Design review of a minibinder against a bacterial pyrophosphokinase

The target was bacterial 2-amino-4-hydroxy-6-hydroxymethyldihydropteridine pyrophosphokinase: MRPDDPVRAFVGLGGNEGDVEITLTEALWAVDALPQTSIRRQSAVYRTPAWGRTDQPDFLNAVVELQTRMVPRVLLDALMEIEQRFGRVRRAEDRWGPRVLDLDLLIYGEETLDEPGLNLPHPRLHERAFVLVPLAEIAPDLVVPGRGKVRDLLAAVDATGIEAIP

The starting binder was a 64-residue helical miniprotein: LPKDFKNKNLSEEEYEEHYKIIMEFLIPGLRSGRFIEIKKAFEDLSVEEFHEVAEAYRKYKRKQ

The site centered on a target helix carrying E21, T25, E26, L28, W29 and D32, beside the I39 to V45 stretch and the C-terminal I165 and P166. All structures and binding effects described here came from computation, and none was measured in a laboratory.

At the start, binder L1, P2, Y19, I22, M23, L26, F35 and K39 surrounded target W29. Binder L30 and F35 both lay against target L28 and made backbone hydrogen bonds to target Q42. Binder R31 formed a salt bridge with target E21, as did binder K39 with target D32. Below, residues belong to the binder unless marked as the target's, and the parent sequence is the best design at that point.

Binding by the L30->H/G33->T variant was predicted to trail that of the parent sequence. L30 had rested against target E21, L24, L28 and V45, and G33 had grazed target Q42 to A44. Neither replacement kept a steady contact, and the binder took a different pose. Histidine may have suited that largely nonpolar patch poorly, or threonine may have strained the loop.

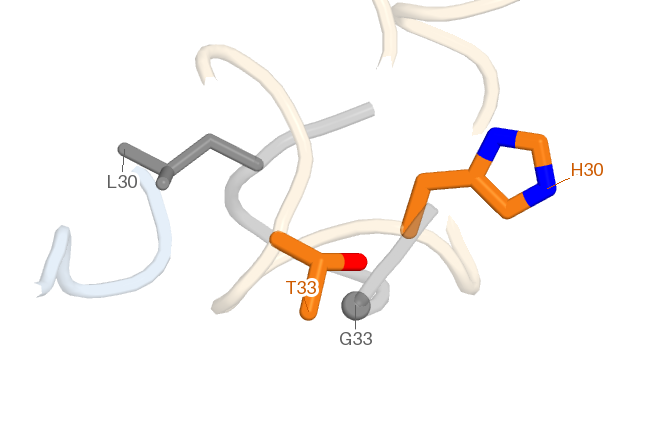
L30->H/G33->T with the old binder laid onto the new pose, old side chains in gray and new in orange, and no target residues (blue in the close-ups) near enough to draw. Each close-up shows one of several predicted models, with close polar atoms joined by dashes; a bond that most other predictions lack is treated as absent in the text.

Following R34->K/F35->Y, the binder was predicted to bind about as strongly as before. Position 34 only brushed target Q42 with either side chain. Y35 kept the contacts with target T25, L28 and Q42, lost I39, and hydrogen-bonded to the target W29 backbone. Retaining an aromatic ring probably made the exchange tolerable.

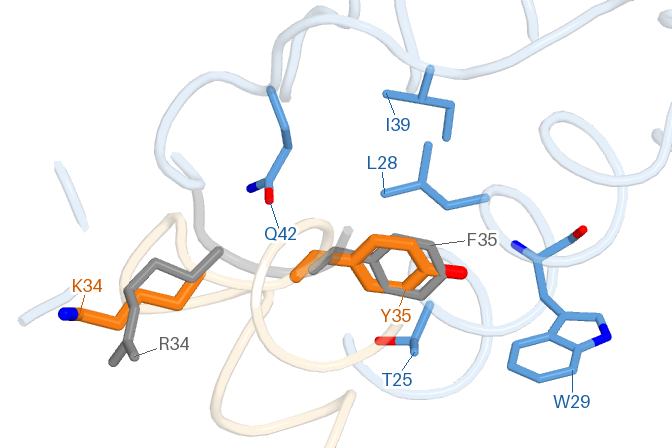
R34->K/F35->Y beside target T25, L28, W29, I39 and Q42.

The R34->I/K39->N design was modelled as about as tight a binder as the parent sequence. Position 34 stayed peripheral. K39 had lain against target W29 and paired with target D32, whereas N39 only hydrogen-bonded to target W29, suggesting that the salt bridge was dispensable here.

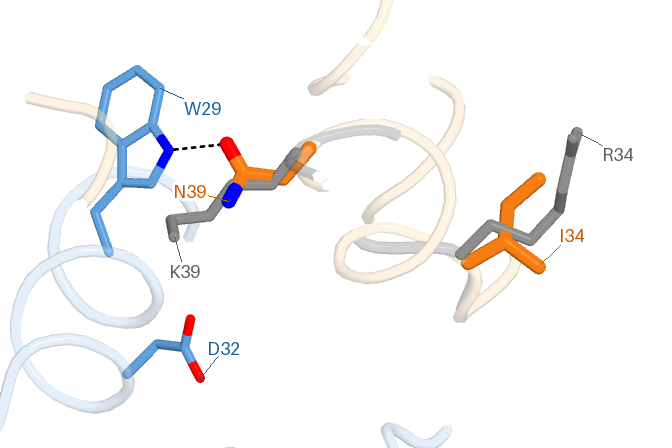
R34->I/K39->N with target W29 and D32.

Predicted binding by the L30->K/I36->V variant resembled that of the parent sequence. The pose shifted, and K30 left the leucine's patch for target I165 and P166, making a backbone hydrogen bond with the former. V36 kept target I39 and traded target D32 for R40. The new contacts may have offset the old ones.

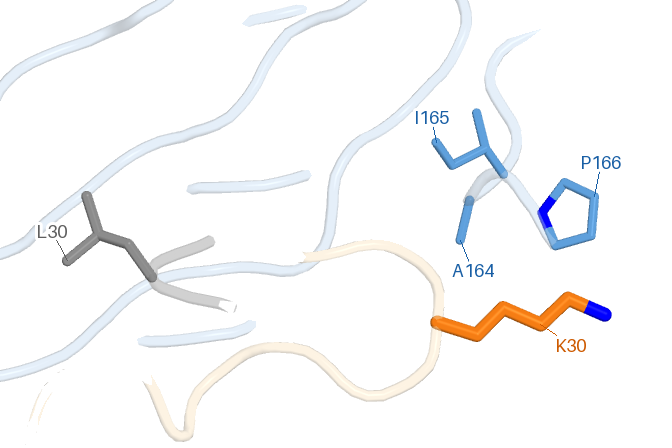
L30->K near target A164, I165 and P166, with the old binder laid onto the new pose.

Following I22->Y/F35->Q, the binder was expected to bind far more weakly. I22 had touched target W29, and F35 had covered target T25, L28, W29 and I39. The variant could not be placed reliably, so its contacts were unknown. A polar amide was plausibly a poor substitute for the ring, although a bulkier residue 22 could also have interfered.

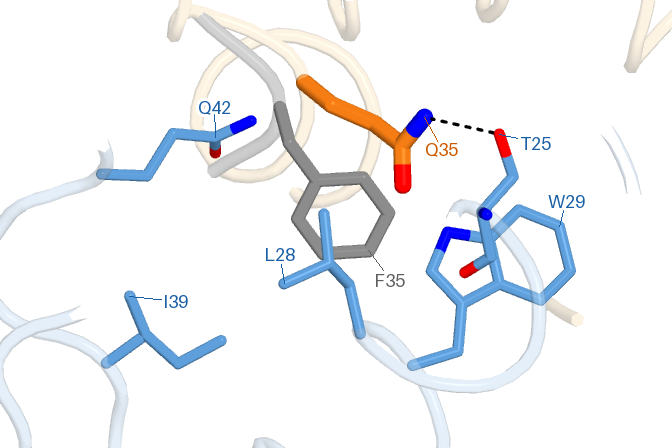
F35->Q with target T25, L28, W29, I39 and Q42.

The L30->N/E43->G design was computed to be a far looser binder than the parent sequence, and its position on the target was uncertain. Asparagine lacked the nonpolar surface that L30 had offered target L24, L28 and V45. E43 had made no steady contact, but glycine could have loosened its loop. Since lysine had been tolerated at 30, polarity alone was not a sufficient explanation.

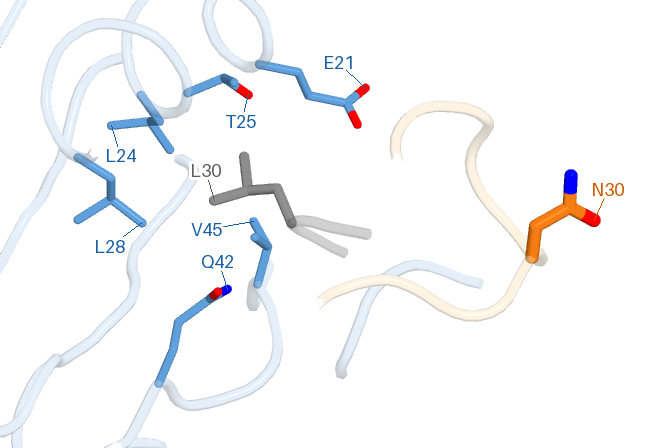
L30->N laid onto the earlier pose, near target E21, L24, T25, L28, Q42 and V45.

Binding by the H51->S/K61->R variant was predicted to surpass that of the parent sequence. Neither original residue, both in the third helix, had engaged the target steadily. In a shifted pose, S51 grazed target E26 and R61 formed a salt bridge with target D19. R31 gained a hydrogen bond to the target P166 backbone and F35 gained contact with target D32 and Q42, while L1 and P2 left target W29. The smaller serine may have let the third helix approach the acidic residues, though neither mutation was tested alone. This design became the parent sequence.

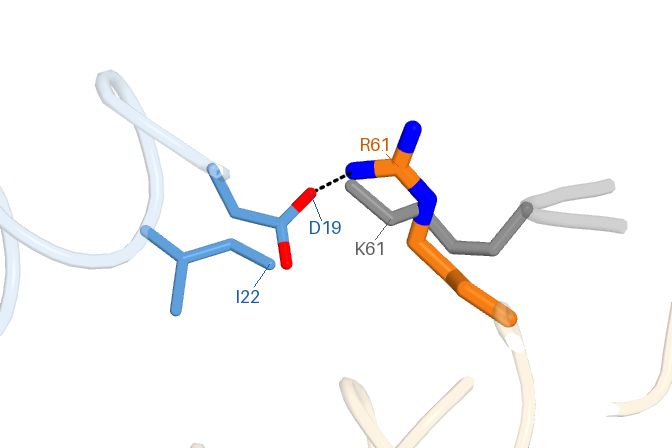
K61->R near target D19 and I22, with the old binder laid onto the new pose.

Following R31->E/F35->T, the binder was predicted to bind far more weakly, and no dependable pose emerged. R31 had paired with target E21, so glutamate would have brought like charges together. Threonine was probably too small to cover target L28, W29 and I39 as F35 had. Either mutation could have caused the loss.

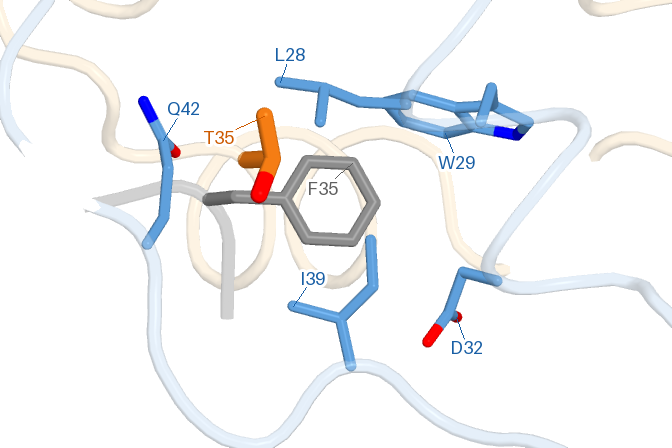
F35->T laid onto the earlier pose, near target L28, W29, D32, I39 and Q42.

With M23->I/L45->M, the modelled result was a far looser binder than the parent sequence. Residue 23 moved from target I22 to target T25, E26 and W29, but M45 lost the backbone hydrogen bond that L45 had made to target W29. The pose shifted, and the recent gains at R31 and F35 disappeared. The extra contacts at 23 apparently did not compensate.

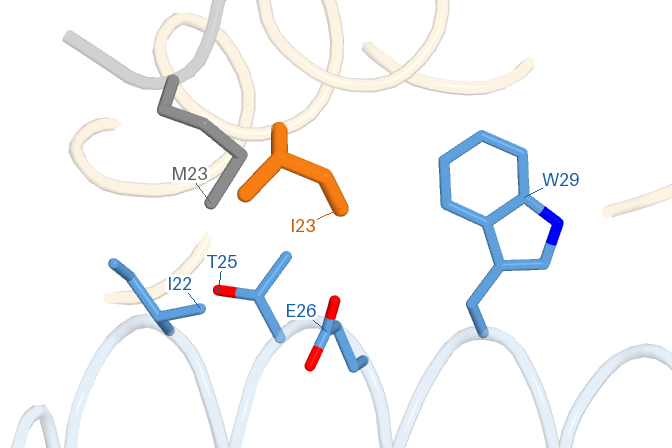
M23->I with target I22, T25, E26 and W29.

Binding by the R31->I/K39->W variant was computed to resemble that of the parent sequence. Both salt bridges were lost, as was the bond to target P166. However, I31 still touched target E21 and I165 and kept the backbone hydrogen bond with target V45, while W39 lay against target W29. The pose shifted, and Y19 regained target E26 and W29. Nonpolar contact seemed able to stand in for charge pairing.

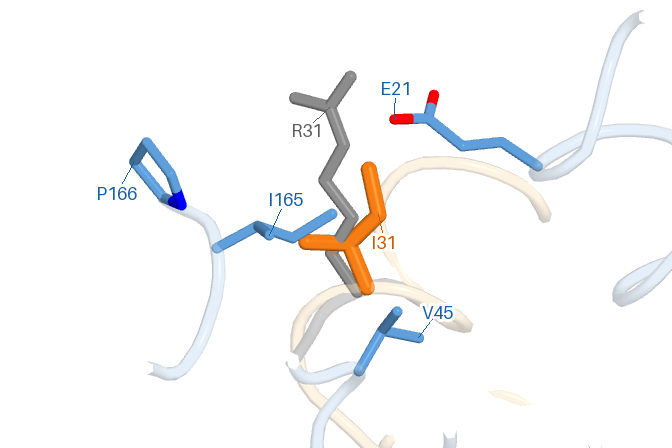
R31->I with target E21, V45, I165 and P166.

Following S46->A/F50->M, the binder was expected to bind more weakly. S46 had skimmed target W29, and F50 had spanned target T25, E26 and W29. Neither new residue held a steady contact, and R31 and F35 lost some of theirs as the pose moved. Serine often caps the start of a helix, so its removal might have unsettled the third one.

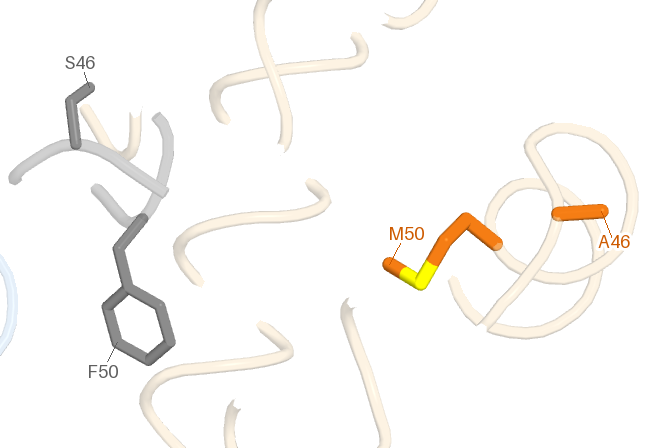
S46->A/F50->M with the old binder laid onto the new pose and no target residue near enough to draw.

The I36->V/A54->G design was predicted to be a looser binder than the parent sequence. Residue 36 moved from target R40 to I39 in a shifted pose, and G54 lost the alanine's contact with target E26. Valine had been tolerated earlier, making glycine, which removes a methyl group and tends to destabilize helices, the likelier cause.

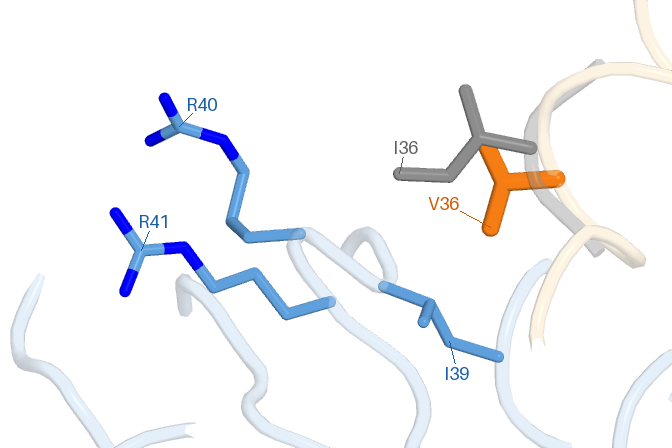
I36->V with target I39, R40 and R41.

Modelled binding by the L30->F/R31->Q variant trailed that of the parent sequence. F30 extended the leucine's contact with target T25 to target L28 and W29. Q31 kept the backbone bond with target V45 but lost the salt bridge to target E21 and the bond to target P166. Isoleucine had lost these too without a net penalty, so the contacts did not settle which mutation was responsible.

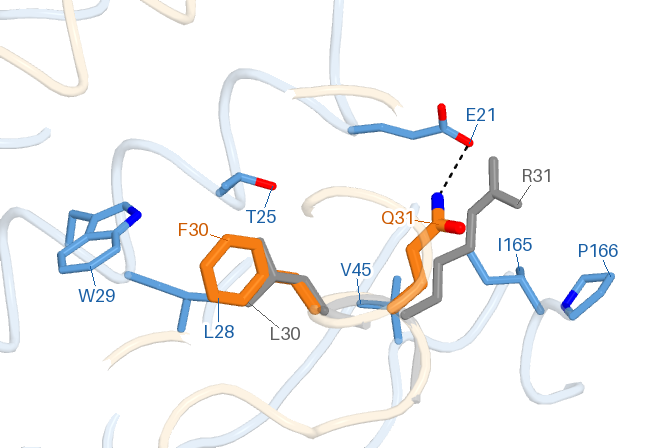
L30->F/R31->Q with target E21, T25, L28, W29, V45, I165 and P166.

Following I27->V/K39->N, the binder was predicted to bind more weakly. V27 still touched target E21, and N39 again exchanged the salt bridge to target D32 for a hydrogen bond to target W29. The pose shifted, drawing F42 off target W29 and F35 off target D32 and Q42. The shorter residue 27 may have mattered, but asparagine had been tolerated only in a different background.

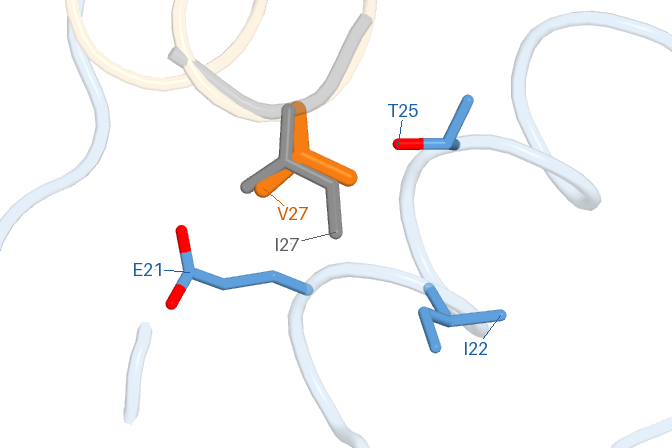
I27->V with target E21, I22 and T25.

The D4->N/I36->A design was expected to be a far looser binder than the parent sequence. Position 4 made no steady contact either way. I36 had rested on target R40, whereas A36 scarcely reached target I39, and in the shifted pose R31 lost its bonds to target V45 and P166. Alanine was probably too small to brace the binder against this strand.

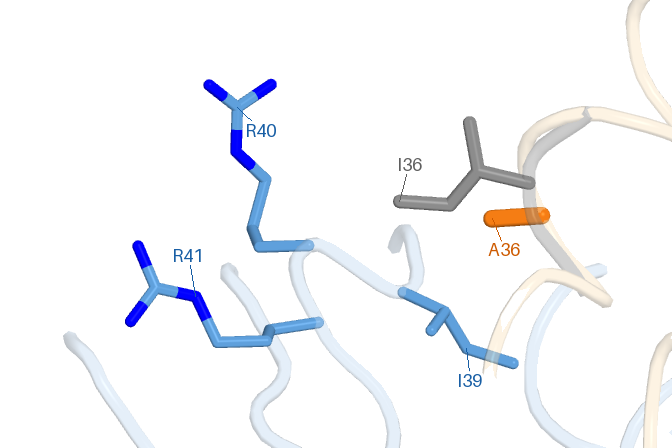
I36->A with target I39, R40 and R41.

Binding by the L45->I/F50->M variant was computed to surpass that of the parent sequence. I45 kept the backbone hydrogen bond to target W29 and also nestled against that residue. M50 touched only target W29, leaving target T25, which M23 and L26 now reached. L26 also gained target W29, while V47 left it and R61 lost its salt bridge to target D19. Because F50->M had earlier featured in a weaker design, any benefit from it probably depended on its neighbors. Both mutations were carried forward.

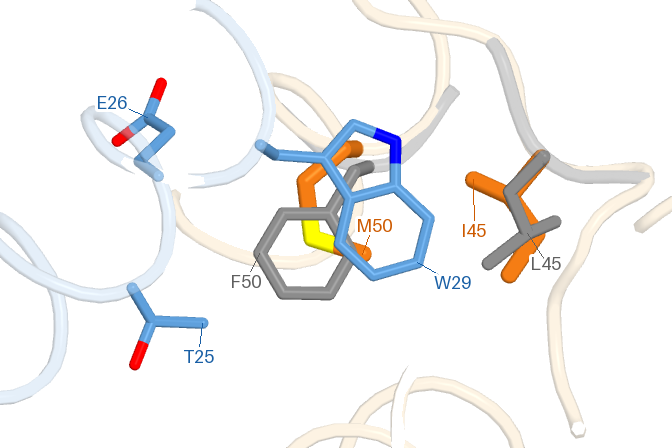
L45->I/F50->M with target T25, E26 and W29.

Following I21->N/I36->V, the binder was predicted to bind more strongly. Position 21 had no steady target contact before or after. I36 had by now been touching target I39, and V36 reached both target I39 and R40. That fit may have helped, but valine's mixed history left room for an indirect effect of N21. This design became the parent sequence.

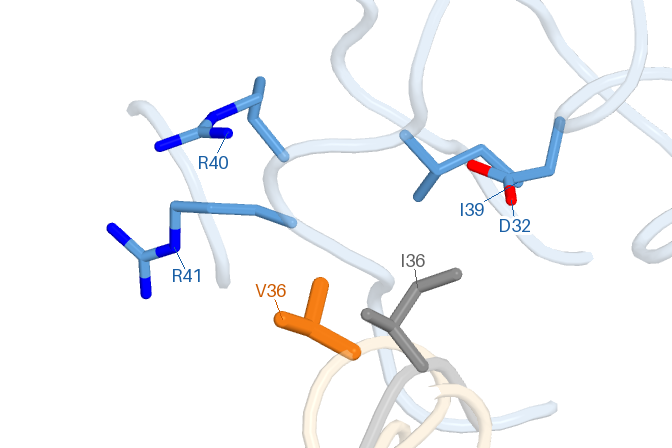
I36->V with target D32, I39, R40 and R41.

The I27->H/G33->Y design was modelled as a far looser binder than the parent sequence. H27 stayed against target E21 and added a hydrogen bond to it, and Y33 only grazed target Q42. However, R31 lost its backbone bond with target V45, V36 left target I39, and L26 left target W29. Replacing glycine may have distorted the loop between the first two helices, although histidine could have contributed.

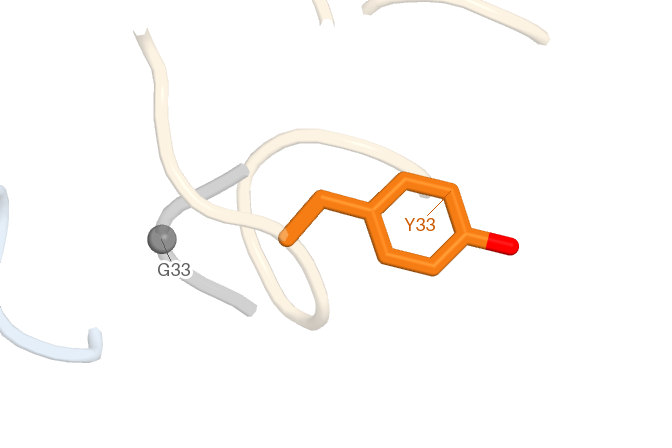
G33->Y with the old binder laid onto the new pose and no target residue near enough to draw.

Predicted binding by the F35->Y/K39->R variant resembled that of the parent sequence. Y35 retained the phenylalanine's contacts and added a hydrogen bond to target D32. R39, like lysine, lay against target W29 and paired with target D32. The chemistry was largely conserved, and the added bond brought no evident gain.

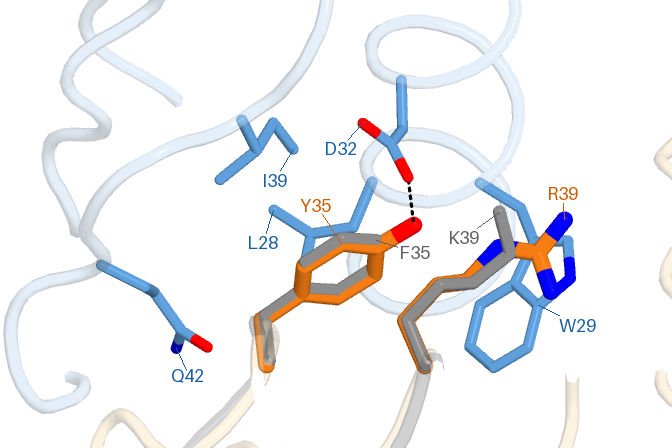
F35->Y/K39->R with target L28, W29, D32, I39 and Q42.

The best design carried I21->N/I36->V/L45->I/F50->M/H51->S/K61->R. It had a confidently modelled interface and was predicted to bind far better than the start.

Its sequence was: LPKDFKNKNLSEEEYEEHYKNIMEFLIPGLRSGRFVEIKKAFEDISVEEMSEVAEAYRKYRRKQ

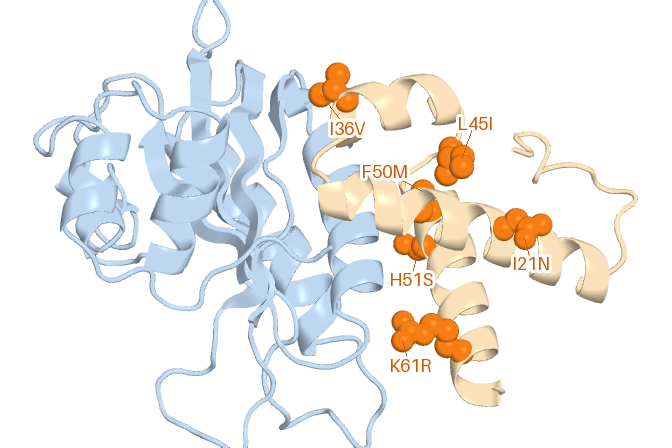
The whole final complex, with the target pale blue, the binder pale orange and side chains that differ from the start as orange spheres.

The predictions favored surrounding target W29 with nonpolar surface, supplied by L26, F35, K39, F42, I45 and M50, and keeping the backbone hydrogen bond from position 45. They favored an aromatic ring at 35, either phenylalanine or tyrosine, over target L28 and I39, and valine or isoleucine at 36 against target I39 and R40. Isoleucine at 27 and leucine at 30 were never bettered. Backbone bonds from 30 and 35 to target Q42, and from 31 to target V45, held the edge of the site. Arginine or isoleucine served at 31, and position 39 accepted varied side chains. Along the third helix, the favored design placed S51, A54 and R58 against target E26, with Y57 on target I22.

Mutations were always paired, so individual liabilities remained inferences. The predictions argued against small or polar replacements for the ring at 35, alanine at 36, glutamate at 31, histidine or asparagine at 30, glycine at 54, and replacing G33. They also discouraged adding a local contact at the expense of the hydrogen bonds to target W29 and V45.